# Substitutions in a helical minibinder against a hydrogenase maturation protease

The starting design is a 64-residue minibinder that lays its first and third helices against a hydrogenase maturation protease from Verrucomicrobiota. No binding was measured; every structure and effect described here comes from a prediction model.

Target sequence: MERGLQSASPGRLPEAMSHREPGMEESRCGRKPSFLVIGYGNTLRRDDGVGPRVAEAVAALNLPGVATLTCQQLSPEHADPIARAERVVFVDAAVDAPREVQLRPLVPGETTQLMAHAADPRTMLALAREVFGHAPAAWWLTIPAAELGFGEELSPAAQRGLSEAVAQIQALRG

Starting binder: MSDEEFYRKVRIFVRFLIEYFKEQGLSSSEIRRVADKYKDRYRGNIREFVKAVVEELREIVENR

Computed backbone of the complex, before any changes:
């Protein structure tokens, strides 16, 4: 983590593929990343920025076969890198409950529901399937948000959640 | 991919774009116009089509 974890960038589009090293074990999609971590949230609203901070921390680990993306909101162009991955973890802040980090499997939403919640990870998975031909195995990793005021600093609870989320991502990756 | 499959995917993606961009002030006619601009240029190449359309729609939003 000391390797200069940067502030999350607002208003990003996924343009560069900060992909893994070549030569990873070929399994499903050739040179595509086997594992994608997408952290999303508003980095200017304290703990609501924890998703991007997790993705940045994972990127700093330089894990083979792992790609990361950060954004403020899930967006139409994310469906392409999602479709290229074998597995995807969506990392988000949880503002209501529960009070602990949770990792839950996701499935694509129904196509007729795409129009209800465009920024929902289930919608992104359905778009990846329908437009790009593949929906990866997916998980939703949520981190309790304690402070939502203006600012970039995470509360102590969110910092603990960040560390736990990174560990769960590493364990899920295997 | 076949032309039929490509244009089907274009229609699906455009419906998604209309919902995604409506709170950002883009009308469905604006989104369809941009999609129409690129669909024949990138026929059979859904990834390049998506990239071009989203880039232009974001530019339109940024300039308002």
């Amino acid at each position: 983590m000391e390797r200069g974890l940067q502030s999350a960038s607002p208003g990003r589009l996924p343009e560069a593929m900060s992909h893994r090293e070549p030569g990873m074990e070929e399994s499903r999609c050739g040179r595509k990343p086997s594992f994608l971590v997408i952290g999303y949230g508003n980095t200017l609203r304290r703990d609501d920025g924890v998703g991007p901070r997790v993705a940045e921390a994972v990127a700093a680990l330089n894990l083979p076969g792992v790609a990361t993306l950060t954004c403020q909101q899930l967006s139409p162009e994310h469906a392409d890198p999602i479709a290229r991955a074998e597995r995807v973890v969506f990392v988000d802040a949880a503002v209501d409950a529960p009070r602990e980090v949770q990792l839950r499997p996701l499935v694509p939403g129904e196509t007729t529901q795409l129009m209800a919640h465009a920024a929902d990870p289930r919608t992104m998975l359905a778009l990846a399937r329908e437009v790009f031909g593949h929906a990866p195995a997916a998980w939703w990793l949520t981190i309790p948000a304690a402070e939502l005021g203006f600012g970039e600093e995470l509360s102590p609870a969110a910092q603990r959640g960040l560390s736990e989320a990174v560990a769960q991502i590493q364990a899920l990756r295997g | 991919m076949s032309d039929e499959e490509f244009y089907r995917k274009v229609r699906i993606f455009v419906r998604f774009l209309i919902e995604y961009f409506k709170e950002q002030g883009l009308s469905s006619s604006e989104i369809r116009r941009v999609a129409d601009k690129y669909k024949d240029r990138y026929r059979g190449n859904i990834r390049e089509f998506v990239k071009a359309v989203v880039e232009e729609l974001r530019e339109i939003v940024e300039n308002r």

On binder helix 1, F13 and F16 cover a hydrophobic patch that includes target P76 and L127, and Y20 hydrogen-bonds to target S75. On helix 3, I46 and V50 rest against target F132, while R47 and R58 form salt bridges with target D80 and E77, respectively.

All substitutions are in the binder. Each design is built on, and compared with, the best so far, called the reference. Its substitutions carry forward only if it becomes the new reference.

## 1. R15N

R15N comes out ahead in the prediction and joins the reference. The arginine, on helix 1, only grazes target T111, and the asparagine makes no lasting contact. Binder F16 also loses touch with target M124, so the contacts do not explain the gain.

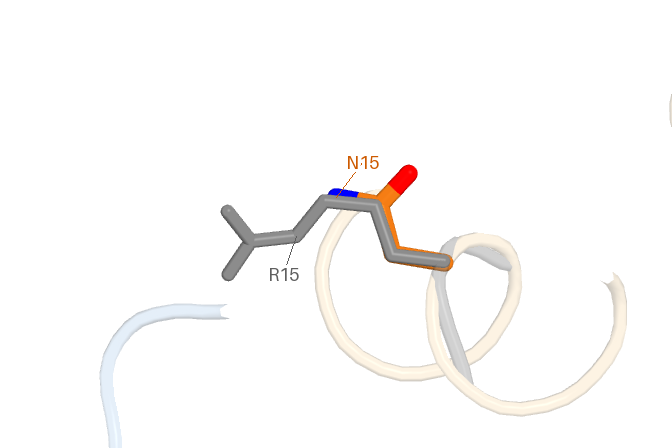
R15N, with the old binder overlaid on the new pose, the old side chain gray and the new one orange; target residues, blue in these close-ups, are too distant to appear. The close-ups each come from a single predicted structure, whose polar contacts are dashed; some don't hold up in repeat predictions, and the text doesn't count them.

## 2. R47K, V50F, V54N

Predicted affinity falls sharply with R47K, V50F and V54N, all on helix 3. K47 loses the salt bridge to target D80 but stays near the like charge of target R84. The larger F50 reaches target E77 and A79, N54 still touches E77, and the binder moves. Lost charge pairing and added bulk are both plausible causes.

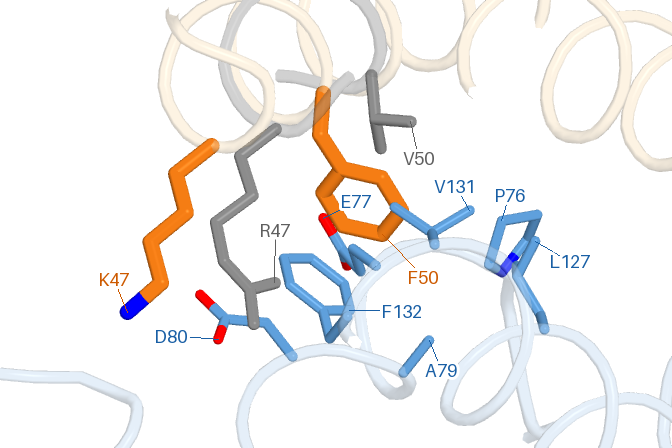
V50F and R47K among target P76, E77, A79, D80 and F132.

## 3. K9I, L17Y, Y20M

The combination of K9I, L17Y and Y20M is computed to be strongly unfavorable. I9 and Y17 keep their partners, target V131 and P76, but M20 leaves target S75 and P76 for A118. As the binder slides, its F13 separates from target L127 and its I46 from V131. The hydrophobic interface seems to loosen, though no single substitution can be blamed.

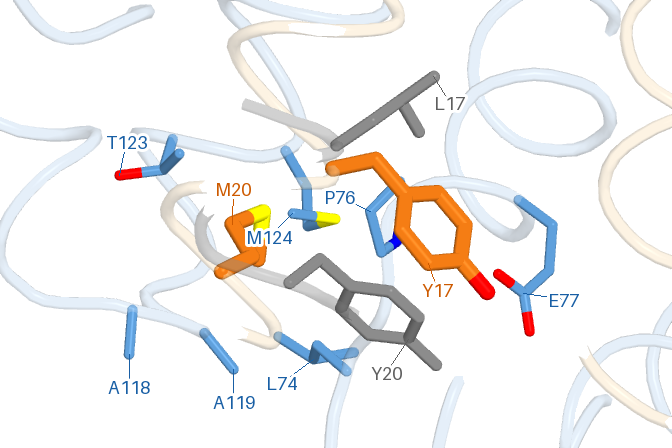
Y20M and L17Y near target L74, P76, E77 and A118.

## 4. R47L

On its own, R47L comes out far behind in the prediction. Leucine still touches target D80 and F132, but cannot form a salt bridge. Removing the positive charge beside target R84 evidently does not compensate, which suggests that pairing with D80 outweighs that repulsion.

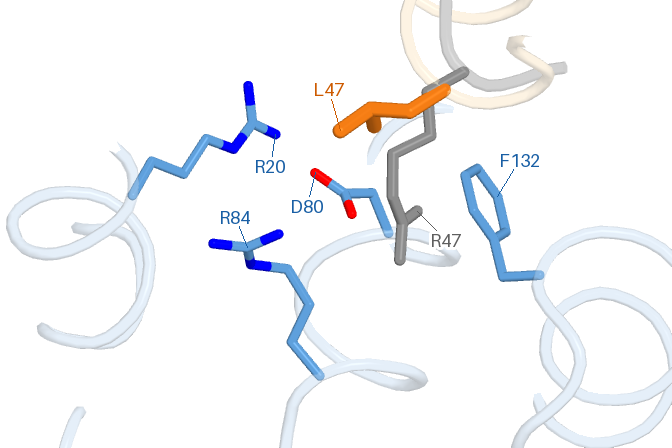
R47L beside target D80, R84 and F132.

## 5. I12R, Y20L, R47I

With I12R, Y20L and R47I, the design is far inferior by the score. The binder adopts another pose altogether. R12 only skims target E130 and V131, L20 leaves target S75 and P76 to brush L114 and M115, and I47 touches D80 without a charge to offer. Given design 4, losing R47 could account for much of this.

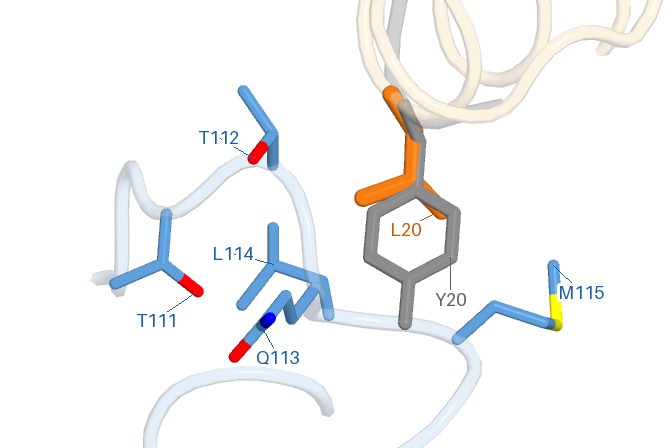
Y20L near target T112, L114 and M115, with the old binder overlaid on the new pose.

## 6. L17F, R47K, R58K

L17F, R47K and R58K together lower predicted affinity steeply. F17 stays on target P76, and both lysines keep their salt bridges, to target D80 and E77. However, K47 loses target F132, the binder shifts, and its Y20 no longer hydrogen-bonds to target S75. Charge alone may not suffice at position 47, although the other substitutions cloud that reading.

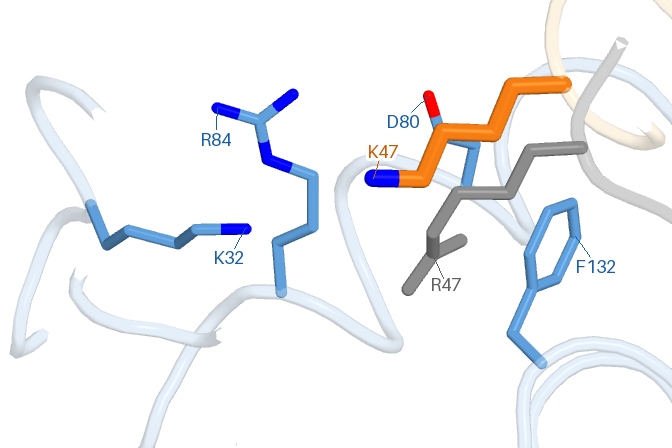
R47K with target D80, R84 and F132.

## 7. F13M, E19L, Y20W

The design carrying F13M, E19L and Y20W comes out behind in the prediction. M13 keeps target L127 and V131 but lets go of P76. W20 covers target S75, P76 and A118 without the tyrosine's hydrogen bond, and position 19 has no stable partner before or after. Binder F16 gains contacts, so the cause of the decline is unclear.

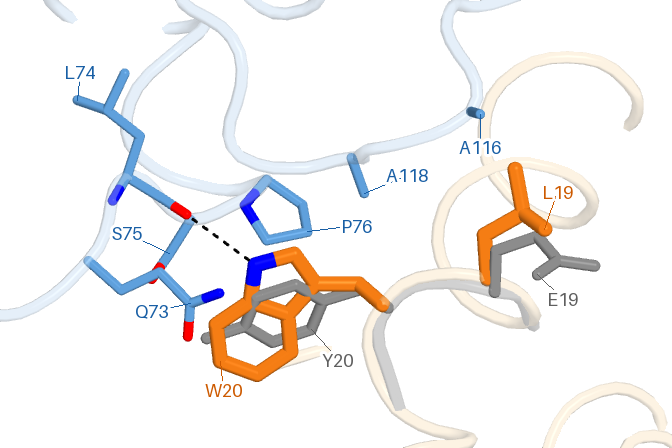
Y20W and E19L near target Q73, S75, P76 and A118.

## 8. R47M

R47M is computed to be highly unfavorable. Methionine is long and flexible enough to retain target F132, but D80 is left unpaired, and binder V54 parts from target E77. As with leucine, a hydrophobic side chain appears to do only part of the arginine's job.

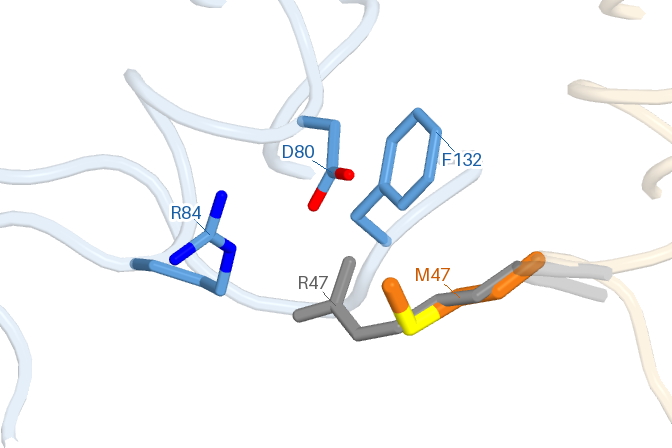
R47M alongside target D80, R84 and F132.

## 9. F16L

Predicted affinity drops a long way with F16L. In the reference, this helix 1 ring lies against target L114, T123 and L127. Leucine keeps the last two and exchanges L114 for P76 and A118. The contacts alone do not explain so large a loss; a broad, flat ring may simply fill this surface better than a smaller, branched side chain.

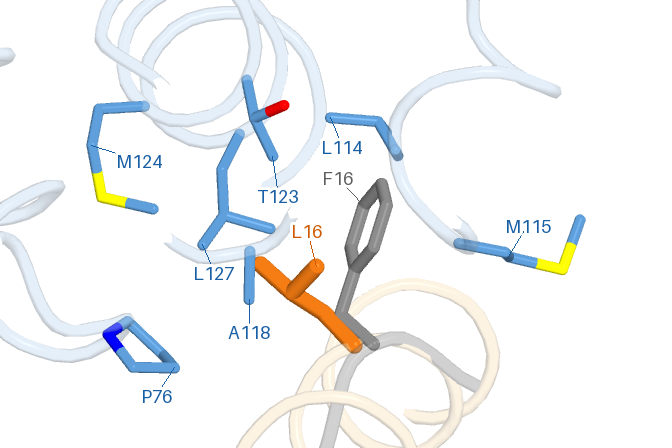
F16L among target P76, L114, A118, T123 and L127.

## 10. L17I

L17I leaves the prediction essentially unchanged, and the reference keeps leucine. Both isomers touch only target P76, which seems indifferent to where this side chain branches.

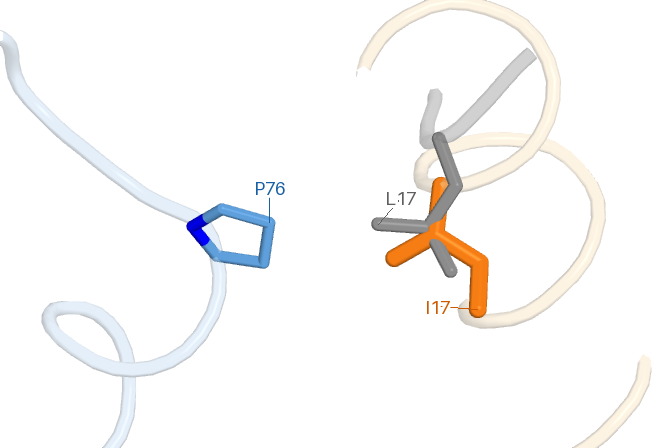
L17I next to target P76.

## 11. K9R, Y20F, V54I

K9R, Y20F and V54I are together superior by the score, and this design becomes the reference. R9 stays against target V131 and adds a hydrogen bond to its backbone, plausibly at the exposed end of that helix. F20 gives up the hydrogen bond to target S75 but stays over S75 and P76, adding Q73 and L114. I54, one carbon larger, reaches target P76 as well as E77. Each could contribute, and their shares cannot be separated.

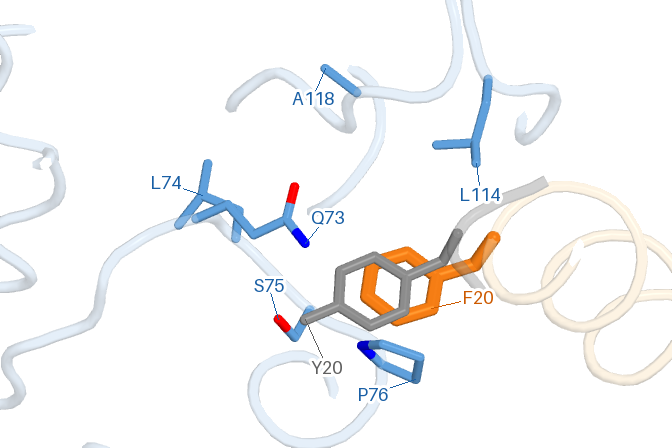
Y20F among target Q73, S75, P76 and L114.

## 12. F13M, F20W, R58Y

F13M, F20W and R58Y come out about level with the reference and are not retained. M13 preserves the phenylalanine's contacts, and W20 keeps target Q73, S75 and P76 while losing L114. Y58 replaces the salt bridge to target E77 with a hydrogen bond. These look like near-equivalent exchanges, though gains and losses could be cancelling.

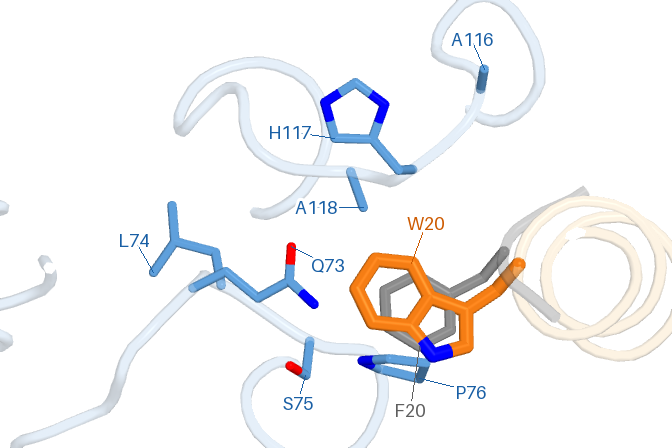
F20W against target Q73, S75 and P76.

## 13. I54L

Predicted affinity holds roughly steady with I54L, so isoleucine stays. Leucine meets the same target residues, P76 and E77. A few helix 1 contacts lapse, including that of binder F13 with target L127, at no evident cost. Either isomer appears to fit.

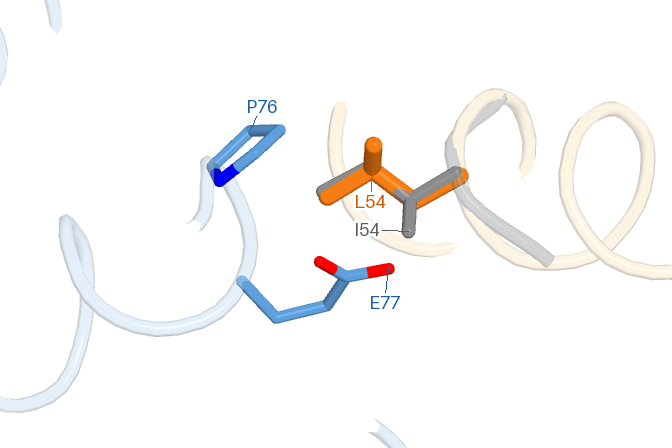
I54L at target P76 and E77, with the old binder overlaid on the new pose.

## 14. K22R

K22R is computed to be neutral and is not kept. Neither side chain engages the target consistently from this spot on helix 1, and the charge is conserved, so little change is to be expected.

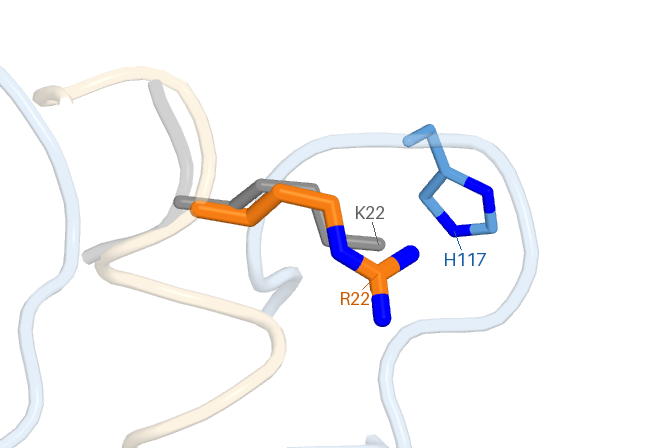
K22R with target H117 nearby.

## 15. R9I, F20M, R47Y

Combining R9I, F20M and R47Y puts the design far behind in the prediction. I9 cannot donate the side-chain hydrogen bond to target V131 and moves to F132. M20 drifts to target T111 and T112, and Y47 abandons D80 for E77, H78 and P81. The displaced binder also loses its F13 contact with target L127. Removing R47 is a likely contributor, but is not isolated here.

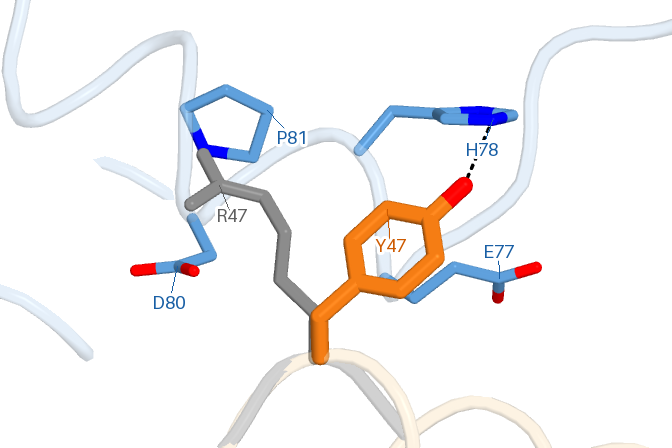
R47Y near target E77, H78, D80 and P81, with the old binder overlaid on the new pose.

## 16. R8M, R9Q, E19L

R8M, R9Q and E19L yield a markedly inferior design by the score. M8 forfeits the arginine's salt bridge to target E130, whereas Q9 preserves the hydrogen bond to the target V131 backbone. L19 moves from target L114 to M115 and A118, and the binder resettles with its F16 off target P76. The broken salt bridge is a reasonable suspect, though all three substitutions remove a charge.

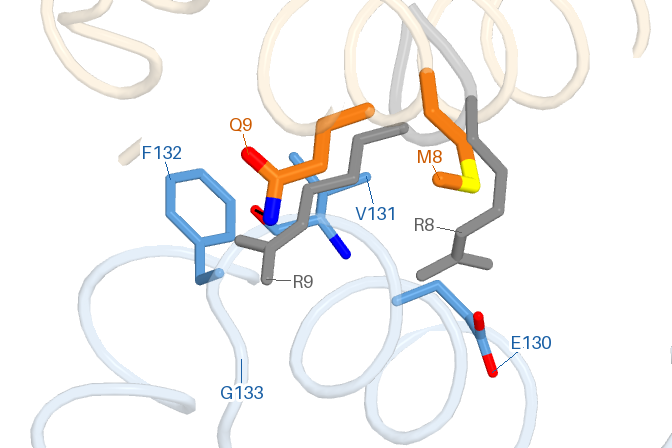
R9Q and R8M by target E130, V131, F132 and G133.

## 17. F13M

Alone, F13M makes little difference to predicted affinity, and the reference keeps phenylalanine. Methionine holds target L127 and V131 while losing P76, so a flexible hydrophobic side chain seems adequate. This hints that E19L or Y20W drove the decline in design 7, although the reference was different then.

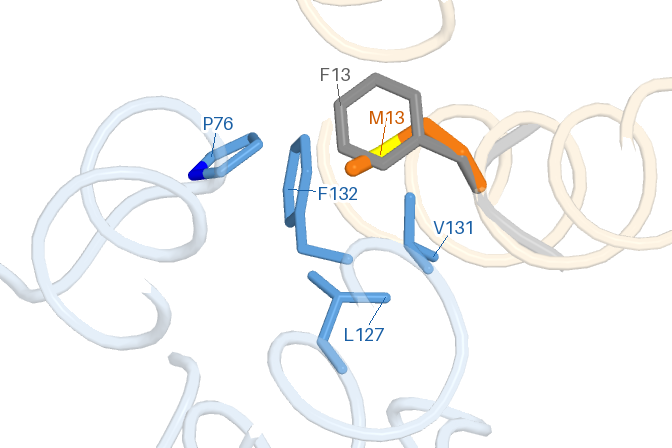
F13M among target P76, L127, V131 and F132.

## 18. R58N

R58N is about even with the reference by the score and is not adopted. The short, neutral asparagine loses the salt bridge to target E77 and finds no other partner. Unlike the pairing with target D80, this one appears dispensable, perhaps because water can readily compensate for it.

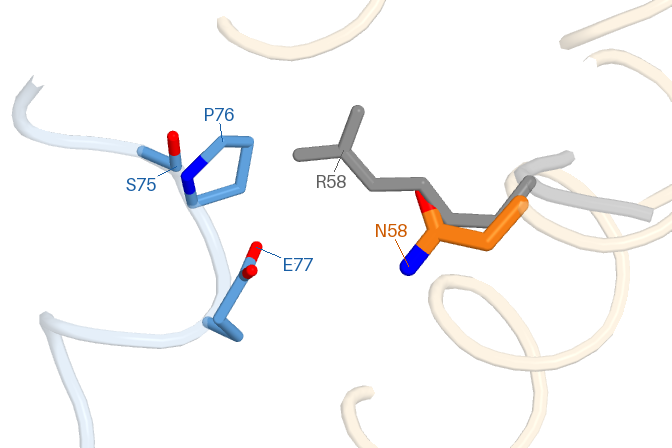
R58N near target S75, P76 and E77.

## What the target asks of a binder

The best design is design 11, which carries K9R, R15N, Y20F and V54I. It comes out far ahead of the start in the prediction, with a confidently modelled interface.

Final binder: MSDEEFYRRVRIFVNFLIEFFKEQGLSSSEIRRVADKYKDRYRGNIREFVKAVIEELREIVENR

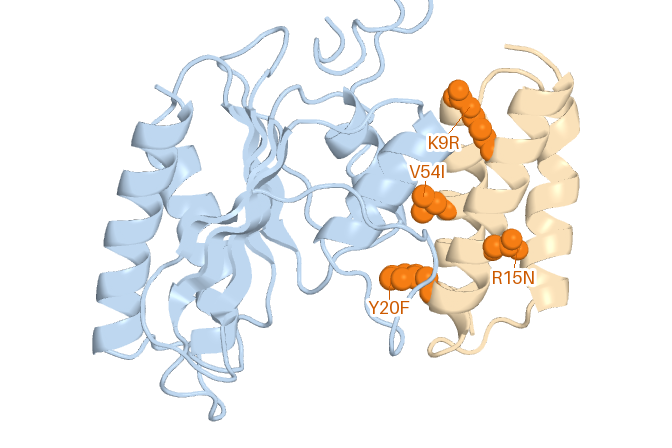
The final complex, with the target pale blue, the binder pale orange and the side chains that differ from the start as orange spheres.

The predictions most clearly favor keeping binder F16, spread over the target surface around L114, T123 and L127, and binder R47, which pairs with target D80 while lying against F132. They also favor an aromatic ring at binder position 20, over target S75 and P76. It need not carry a hydroxyl, and the evidence for it comes only from combined substitutions.

Around these, the predictions accept phenylalanine or methionine at binder position 13, and leucine or isoleucine at 17 and 54. Binder I12, I46 and V50 complete the hydrophobic cover of target V131 and F132. R8 and R9 appear useful against target E130 and the V131 backbone, though neither is tested alone. Asparagine is preferred to arginine at binder position 15 for no evident reason, and the charge at 58 is optional.

The predictions argue most firmly against shrinking F16 to leucine or replacing R47 with a hydrophobic residue. Less directly, they discourage lysine at 47, a nonaromatic side chain at 20, extra bulk at 50 and loss of the charge at 8.